Fitting an antibody to a copper amine oxidase-like domain

The surface this antibody covers is a patchwork of strands and loops, with exposed aromatic rings, a small glycine-rich turn and an arginine on a helix. It belongs to a copper amine oxidase-like N-terminal domain-containing protein from a Bacillota bacterium. All structures and binding effects here are computed, not measured.

Target sequence: MGVSLTAATKKLFVPARAAFEAKGAAVSFDAADPKNPVLVARKGATEIRVPINTNLAYVNGTAVELDGVAVFTGSGTTYVPQSAVDLIA

Starting antibody Fv: VH: DVQLVESGGGLVQPGGSLRLSCTVSGISISNRGFTWVRQAPGKGLEYIGYIRNSEFIEYADSVKGRFTISKDTSKNTVYLQMNSLRAEDTAVYYCARDHYYSGALGLWGQGTLVTVSS VL: DIQMTQSPSTLSASVGDRVTITCQSSQNLRDNSFLSWYQQKPGKAPKLLIYWAKYLESGVPSRFSGSGSGTEFTLTISSLQPDDFATYYCAGRYEGSPMTFGQGTKLEIK

Folding the sequences together gives this model.
């Protein structure tokens, strides 16, 4: 076991790839600007873009404020607020 | 200019404890990621652990349960509390600031030496 | 946990040479290639050179480049300069595993 999260992150943040894939979305990263990478989740006609280190998501280009900041951790896992995952139907 | 300065290293007996400090100037440590890395004499680099805030703290298996990472934002300082020290913990200990966008270790302190010897 | 294996362990070269250092991971690091390269001189802290396998850190000379994906990654110095004699480390991470460094490659003057 390499990494453990604190109890405070349990409800508000989820491992992004696993959570989006569980809803049937394909996950990738857009690092065309490597200092501003964007997590991208796609399912059908829906595209969610979550810029890392922001509290924003874009649903097919429309901005939505999240209740937390998407982060990288030392384990290489991207965590997003559950509210970002909930944007997938 | 952003600088990281480690302190608190020294000689300690096996089974003992030591607290290292990483004092940061030029930037607030609030919600920024910091990593501890150690290097035994003549050896390579070893990841020890990571802290961003109380919600995101990580440890390498080799130190889990013995080492604790914390922050004091009022002193702009990251700490490494080392307990139950062993000879194999002898190393130079570095703190580093993580890239917020890649997780790579973009800025390093100069290190502090910890020697665990009976 | 992942393991990072560097080769060669020691490399002798002359100023002006093109050198290549290889890092192999025990697991596929996925499409984002969470791999970085560091330079370390004796008595000094490491310095970041390359992140995400191929992106050059600000202030690092353009003679350094990185490539690779999945399990095999390379650091190339196109024309070796006197300042480049140092030890080089790759570092990789994989979901749920801590960052792991390669054992290092010492680049020595021939």
């Amino acid at each position: 076991m390499g990494v453990s999260l604190t109890a405070a992150t349990k409800k508000l943040f989820v491992p992004a790839r696993a959570a989006f894939e569980a809803k049937g979305a394909a996950v990738s990263f857009d690092a065309a600007d490597p200092k501003n990478p964007v997590l991208v989740a796609r399912k059908g006609a829906t595209e969610i873009r979550v810029p890392i280190n922001t509290n924003l998501a874009y649903v097919n280009g429309t901005a939505v404020e999240l209740d937390g900041v998407a982060v990288f951790t030392g384990s290489g896992t991207t965590y997003v607020p559950q509210s970002a995952v909930d944007l997938i139907a | 200019d952003v600088q990281l300065v480690e302190s608190g290293g020294g000689l300690v007996q096996p089974g003992g404890s030591l607290r290292l400090s990483c004092t940061v100037s030029g930037i607030s440590i609030s919600n920024r990621g910091f990593t501890w890395v150690r290097q035994a004499p003549g050896k390579g680099l070893e990841y020890i652990g990571y802290i961003r805030n109380s919600e995101f703290i990580e440890y390498a298996d080799s130190v889990k349960g013995r080492f604790t990472i914390s922050k004091d934002t009022s002193k702009n300082t990251v700490y490494l509390q080392m307990n139950s020290l062993r000879a194999e913990d002898t190393a130079v200990y570095y703190c580093a600031r993580d890239h917020y966008y890649s997780g790579a270790l973009g800025l390093w302190g100069q290190g502090t030496l910890v020697t665990v010897s009976s | 946990d992942i393991q990072m294996t560097q080769s060669p362990s020691t490399l002798s070269a002359s100023v002006g040479d093109r050198v290549t250092i290889t890092c192999q991971s025990s697991q596929n690091l996925r499409d984002n290639s969470f791999l970085s390269w560091y330079q370390q001189k004796p008595g000094k802290a490491p310095k970041l050179l390359i992140y995400w396998a191929k992106y050059l850190e600000s202030g690092v000379p353009s003679r350094f480049s990185g490539s690779g994906s999945g399990t095999e990654f390379t650091l190339t110095i196109s024309s070796l300069q006197p300042d480049d004699f140092a030890t080089y480390y790759c570092a990789g991470r994989y979901e749920g595993s801590p960052m792991t460094f390669g054992q290092g490659t010492k680049l020595e003057i021939k």

Binder residues are marked HC (heavy chain) or LC (light chain) and numbered sequentially along each chain. Unmarked residues are the target's. At the start, HC Y50 and HC F56 lie against T73, HC Y101 meets K35 and P37, and LC F34 and LC W52 cover F72 and F29, respectively. LC D31 and LC E95 form salt bridges with R17. Each round mutates the best design so far, called the parent.

Round 1. Does LC G96R give better affinity than the parent has?

Prediction: No, poorer affinity. This CDR-L3 glycine only grazes target V3, S75 and T77, and the arginine variant cannot be placed reliably. There may be too little room for a long side chain.

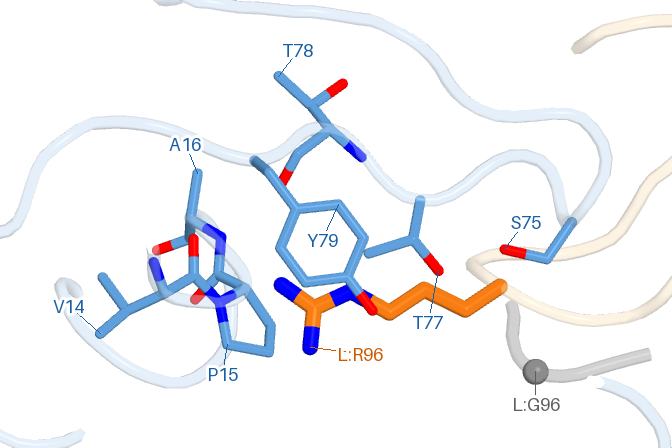
LC G96R on the parent's pose near target S75, T77 and Y79, with the old side chain gray, the new one orange and target residues blue. Each close-up shows one of several predicted models, with close polar atoms joined by dashes; the text follows the consensus of the predictions, so the two can differ.

Round 2. Suppose HC S54R is present. Does the antibody become a poorer binder?

Prediction: No, about as good as before. The CDR-H2 serine brushes target T6, while arginine finds no lasting partner. Elsewhere, LC E95 gains packing against T77 and some contacts with L5, K35 and F29 drop away. The parent stays.

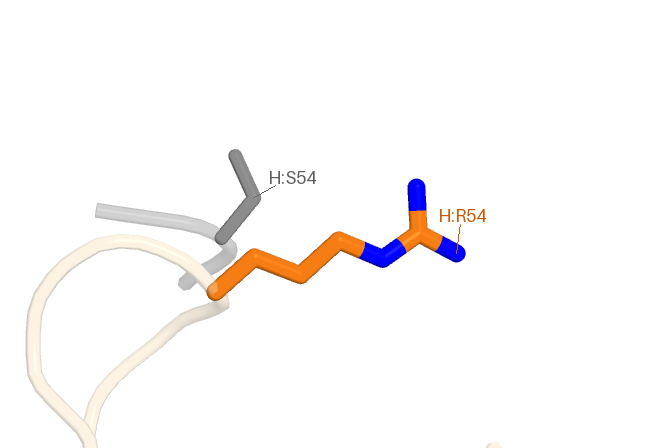
HC S54R, with no target residue close enough to draw.

Round 3. Compared with the parent, does the HC Y101L version have improved binding?

Prediction: No, binding is on a par. The CDR-H3 tyrosine rests on target K35 and P37, whereas leucine meets P37, I52 and F72. One set of hydrophobic contacts seems to substitute for another, and tyrosine is retained.

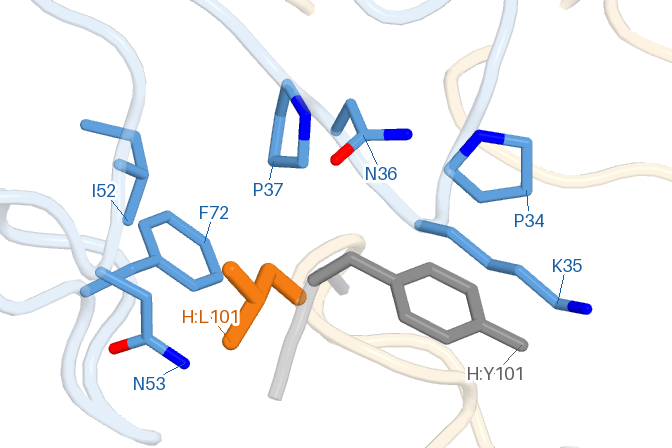
HC Y101L among target K35, P37, I52 and F72.

Round 4. Is the antibody a worse binder after HC Y50M and HC Y101F?

Prediction: Yes, it binds worse. In the parent, HC Y50 covers target T73 and G74, and HC Y101 covers K35 and P37. The variant has no dependable pose, so the cost could come from losing the first residue's ring, the second's hydroxyl, or both.

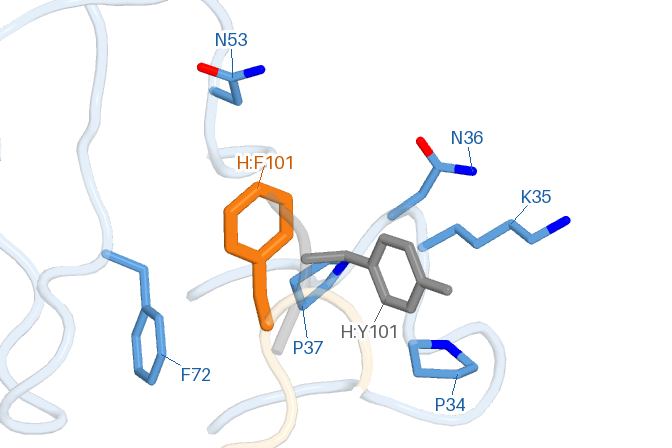
HC Y101F near target K35, P37 and N53.

Round 5. Is binding gained or reduced with HC S54Y?

Prediction: Neither; it is essentially unchanged. Serine's faint touch on target T6 gives way to a tyrosine with no steady contact. As with arginine, the side chain probably sits too far out to matter, so serine stays.

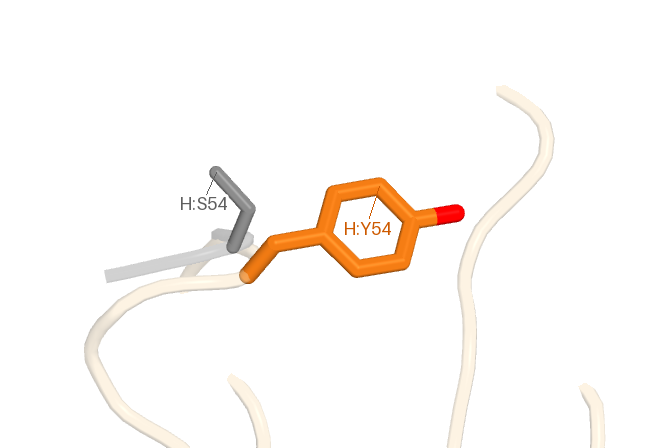
HC S54Y, with the parent laid onto the variant's pose and no target residue in range.

Round 6. What does LC E95T do to binding?

Prediction: It weakens binding. The CDR-L3 glutamate pairs with R17 on the target's helix. Short, neutral threonine cannot make that salt bridge, a likely reason for the loss, although the variant's placement is uncertain.

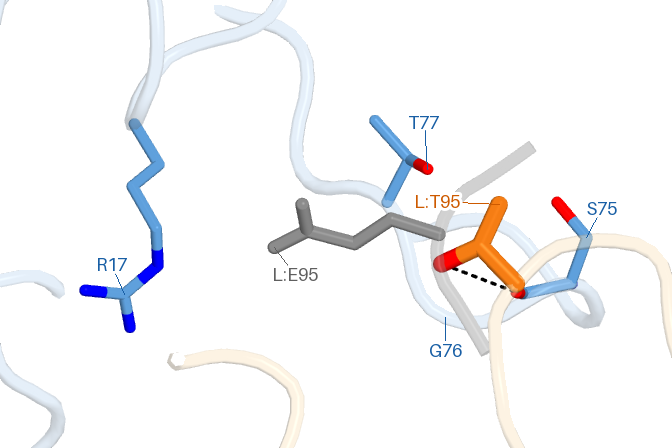
LC E95T beside target R17 and T77.

Round 7. Does LC E95W give better affinity than the parent has?

Prediction: No, poorer affinity. Tryptophan also removes the charge facing target R17, and no convincing pose emerges. With small and large neutral replacements both losing ground, the acid looks like the important feature.

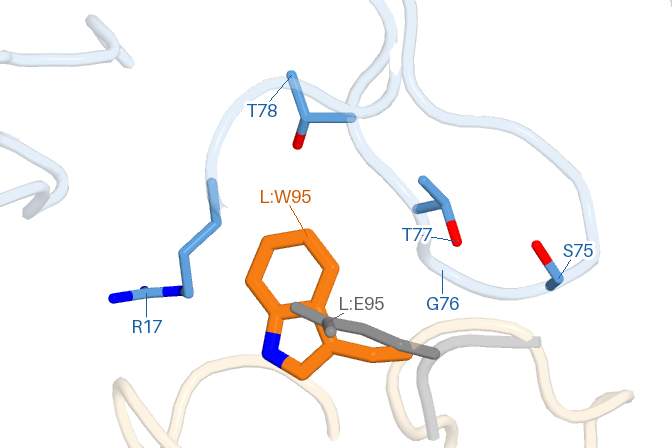
LC E95W beside target R17, T77 and T78.

Round 8. Suppose HC F56H and HC E58D are present. Does the antibody become a poorer binder?

Prediction: Yes, a poorer one. HC F56 nestles against target L5, T9, T73 and Y79, and HC E58 against V3. Histidine is more polar and aspartate has less reach, but without a trustworthy pose or separate tests, neither can be singled out.

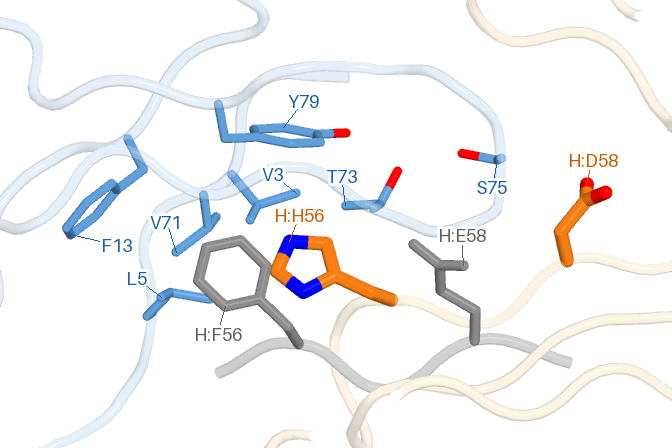
HC F56H and HC E58D near target V3, L5, T73 and Y79.

Round 9. Compared with the parent, does LC M99P improve binding?

Prediction: Yes, binding improves. Methionine has no steady target contact, while proline settles against G74. A glycine leaves its backbone open to a compact ring, and proline may also stiffen CDR-L3. Although HC F56 loses target L5 and LC Y51 loses P34, this becomes the parent.

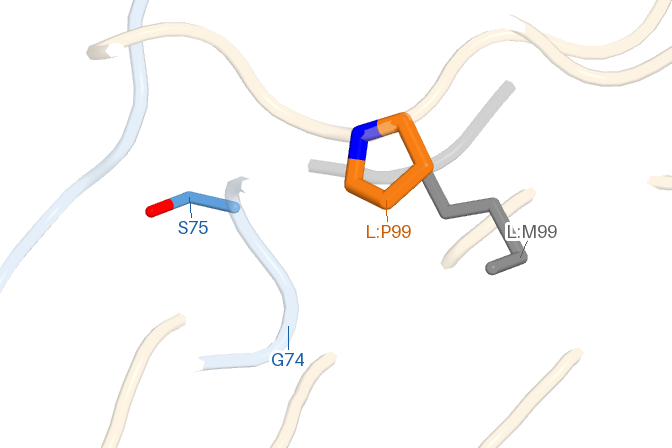
LC M99P next to target G74 and S75.

Round 10. Is the antibody a worse binder after HC S102A?

Prediction: Yes, it binds worse. The CDR-H3 serine skims target F72, and alanine makes no regular contact. Packing actually appears elsewhere, on G74, P34 and F72, so the contacts do not explain the decline.

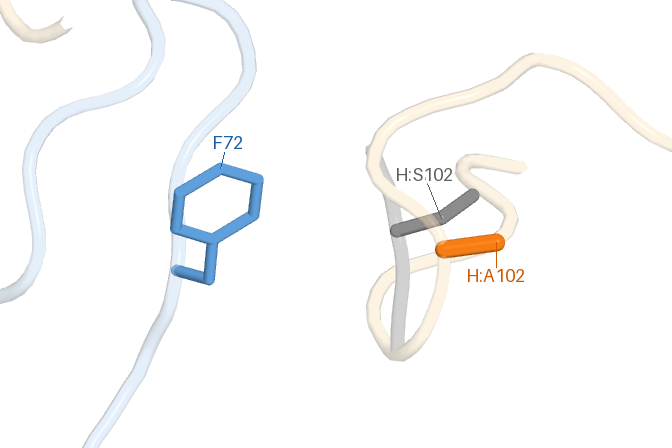
HC S102A near target F72.

Round 11. Is binding gained or reduced with LC R93L and LC S97I?

Prediction: Gained. At LC 93, arginine's hydrogen bond to the target G74 backbone gives way to leucine packing against S75 and G76. LC 97 only grazes S75 either way. The pose shifts, and HC Y101 trades K35 for packing on I52 and a hydrogen bond to N53. Leucine may fit the turn better, but the mutations are untested separately. Both carry forward.

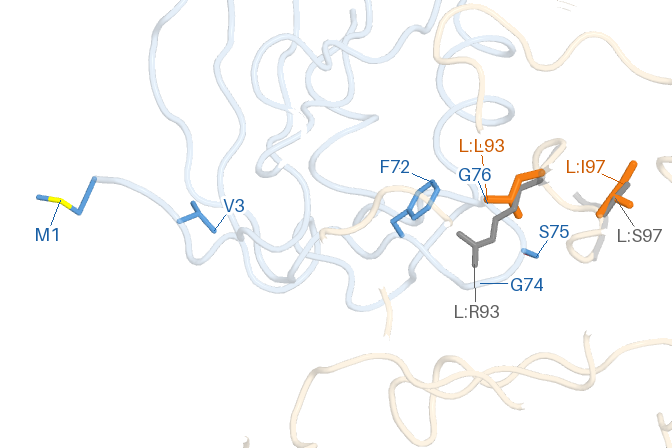
LC R93L and LC S97I around target F72, G74, S75 and G76.

Round 12. What do HC F56Y and LC I97Y do to binding?

Prediction: They weaken it greatly. HC F56 now sits against target F13, V71, T73 and Y79, and tyrosine loses F13. LC 97 still only brushes S75. HC Y50 also loses its hydrogen bond to the F72 backbone, and LC W52 leaves P37. The added hydroxyl at HC 56 may suit this largely nonpolar patch poorly, though bulk at LC 97 could contribute.

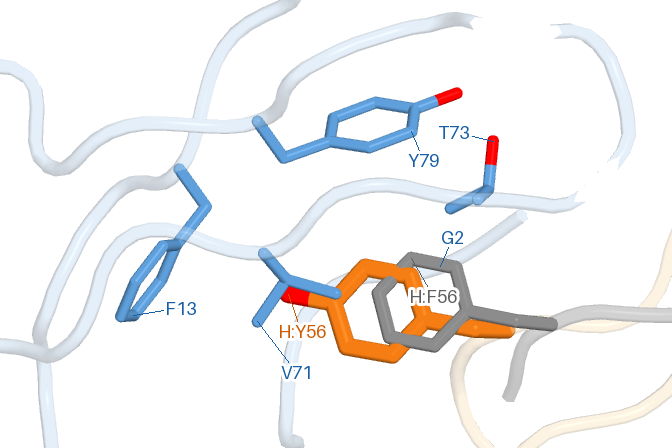
HC F56Y among target F13, V71, T73 and Y79.

Round 13. Do HC F56V and HC E58T give better affinity than the parent has?

Prediction: No, far poorer affinity. The pair removes the ring lying against target F13 and Y79, along with a glutamate that hydrogen-bonds to T73, S75 and the backbone of G74 and S75. The shorter, branched replacements probably cannot reach as far, but the pose is unresolved and their effects cannot be separated.

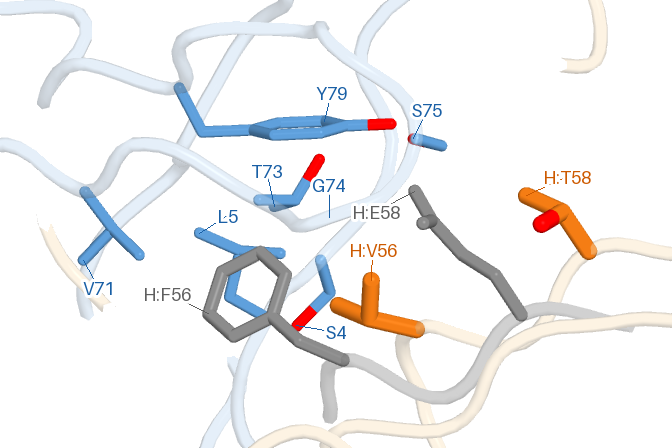
HC F56V and HC E58T near target V71, T73, S75 and Y79.

Round 14. Suppose HC Y100D is present. Does the antibody become a poorer binder?

Prediction: No, a better one. Tyrosine leans on target K35, while aspartate makes a backbone hydrogen bond to N53. Neighboring HC Y101 moves from I52 and N53 to P34 and K35, and HC E55 reaches F13. The benefit may come from CDR-H3 resettling, since the new charge forms no salt bridge. This becomes the parent.

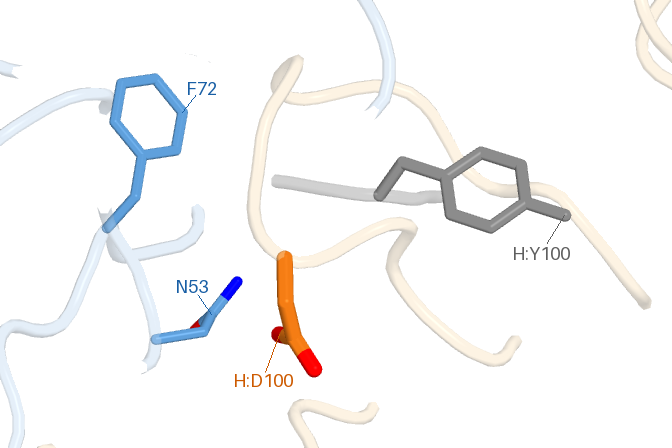
HC Y100D near target N53 and F72, with the parent laid onto the variant's pose.

Round 15. Compared with the parent, does HC R52Y improve binding?

Prediction: No, binding declines. Both residues hydrogen-bond to target N53 and touch V71, so the cause may lie nearby in CDR-H2: HC E55, HC F56 and HC E58 lose packing against F13, T73 and S75, respectively. New CDR-H3 contacts with K35, I52 and N53 apparently do not compensate.

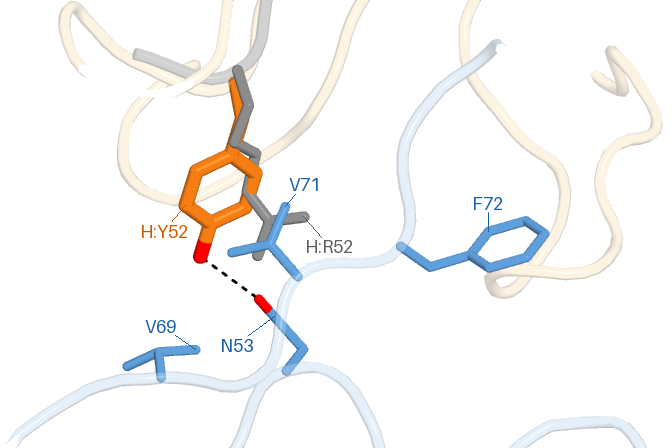
HC R52Y beside target N53 and V71.

Round 16. Is the antibody a worse binder after LC R30W and LC E95D?

Prediction: No, it binds about the same. LC R30 touches target F72 and G76 and hydrogen-bonds to T78 and the G76 backbone, but sits near the like charge of R17. Tryptophan sheds both the contacts and the repulsion. Aspartate at LC 95 keeps the R17 salt bridge and adds a hydrogen bond to T77. Gains and losses may cancel, and the parent stays.

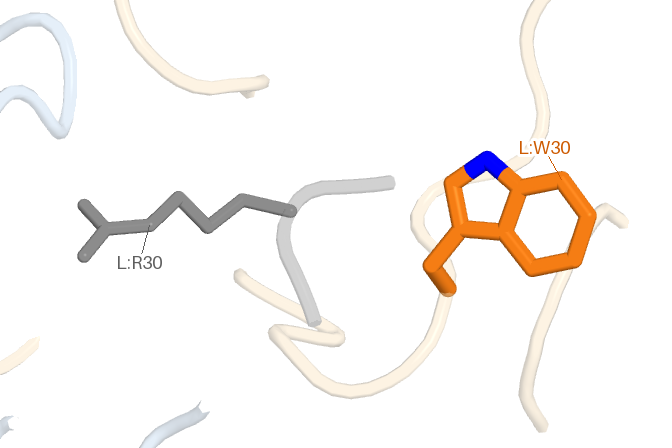
LC R30W, with the parent laid onto the variant's pose and no target residue in range.

The best design comes from round 14 and carries HC Y100D, LC R93L, LC S97I and LC M99P. It is predicted to bind far better than the start, with a confidently modelled interface.

Final sequence: VH: DVQLVESGGGLVQPGGSLRLSCTVSGISISNRGFTWVRQAPGKGLEYIGYIRNSEFIEYADSVKGRFTISKDTSKNTVYLQMNSLRAEDTAVYYCARDHDYSGALGLWGQGTLVTVSS VL: DIQMTQSPSTLSASVGDRVTITCQSSQNLRDNSFLSWYQQKPGKAPKLLIYWAKYLESGVPSRFSGSGSGTEFTLTISSLQPDDFATYYCAGLYEGIPPTFGQGTKLEIK

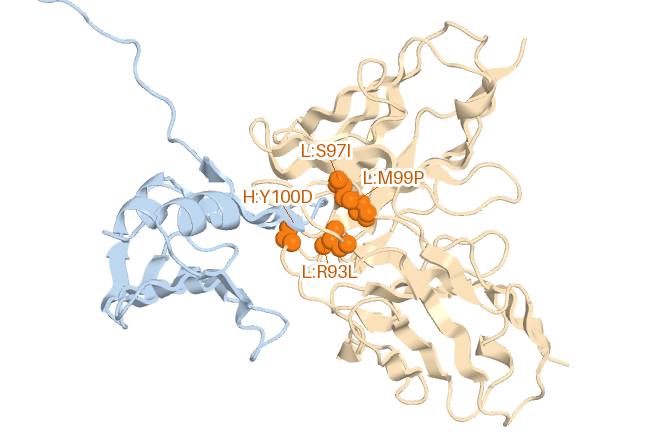
The final complex, with the target pale blue, the binder pale orange and the mutated side chains as orange spheres.

So what does this target want? The predictions favor a close fit around its F72 to G76 turn, with nonpolar side chains at LC 93 and LC 99, rings at HC 50 and LC 34, and a hydrogen-bonding glutamate at HC 58. LC G96 adds a backbone hydrogen bond with S75. Nearby, they favor phenylalanine at HC 56 against F13, V71 and Y79. The evidence for HC 50, HC 56, HC 58 and LC 93 comes from paired mutations, and for LC 34 from contacts alone.

Target R17 is met by LC D31 and an acid at LC 95, and N53 by HC R52 and HC D100. The loop around P34 and P37 takes hydrophobic packing from LC W52 and HC 101, where tyrosine and leucine fare alike. The predictions offer little reason to enlarge HC 54, and they argue against neutralizing LC 95, crowding LC 96, shortening HC 56 and HC 58 together, or placing tyrosine at HC 52 or alanine at HC 102.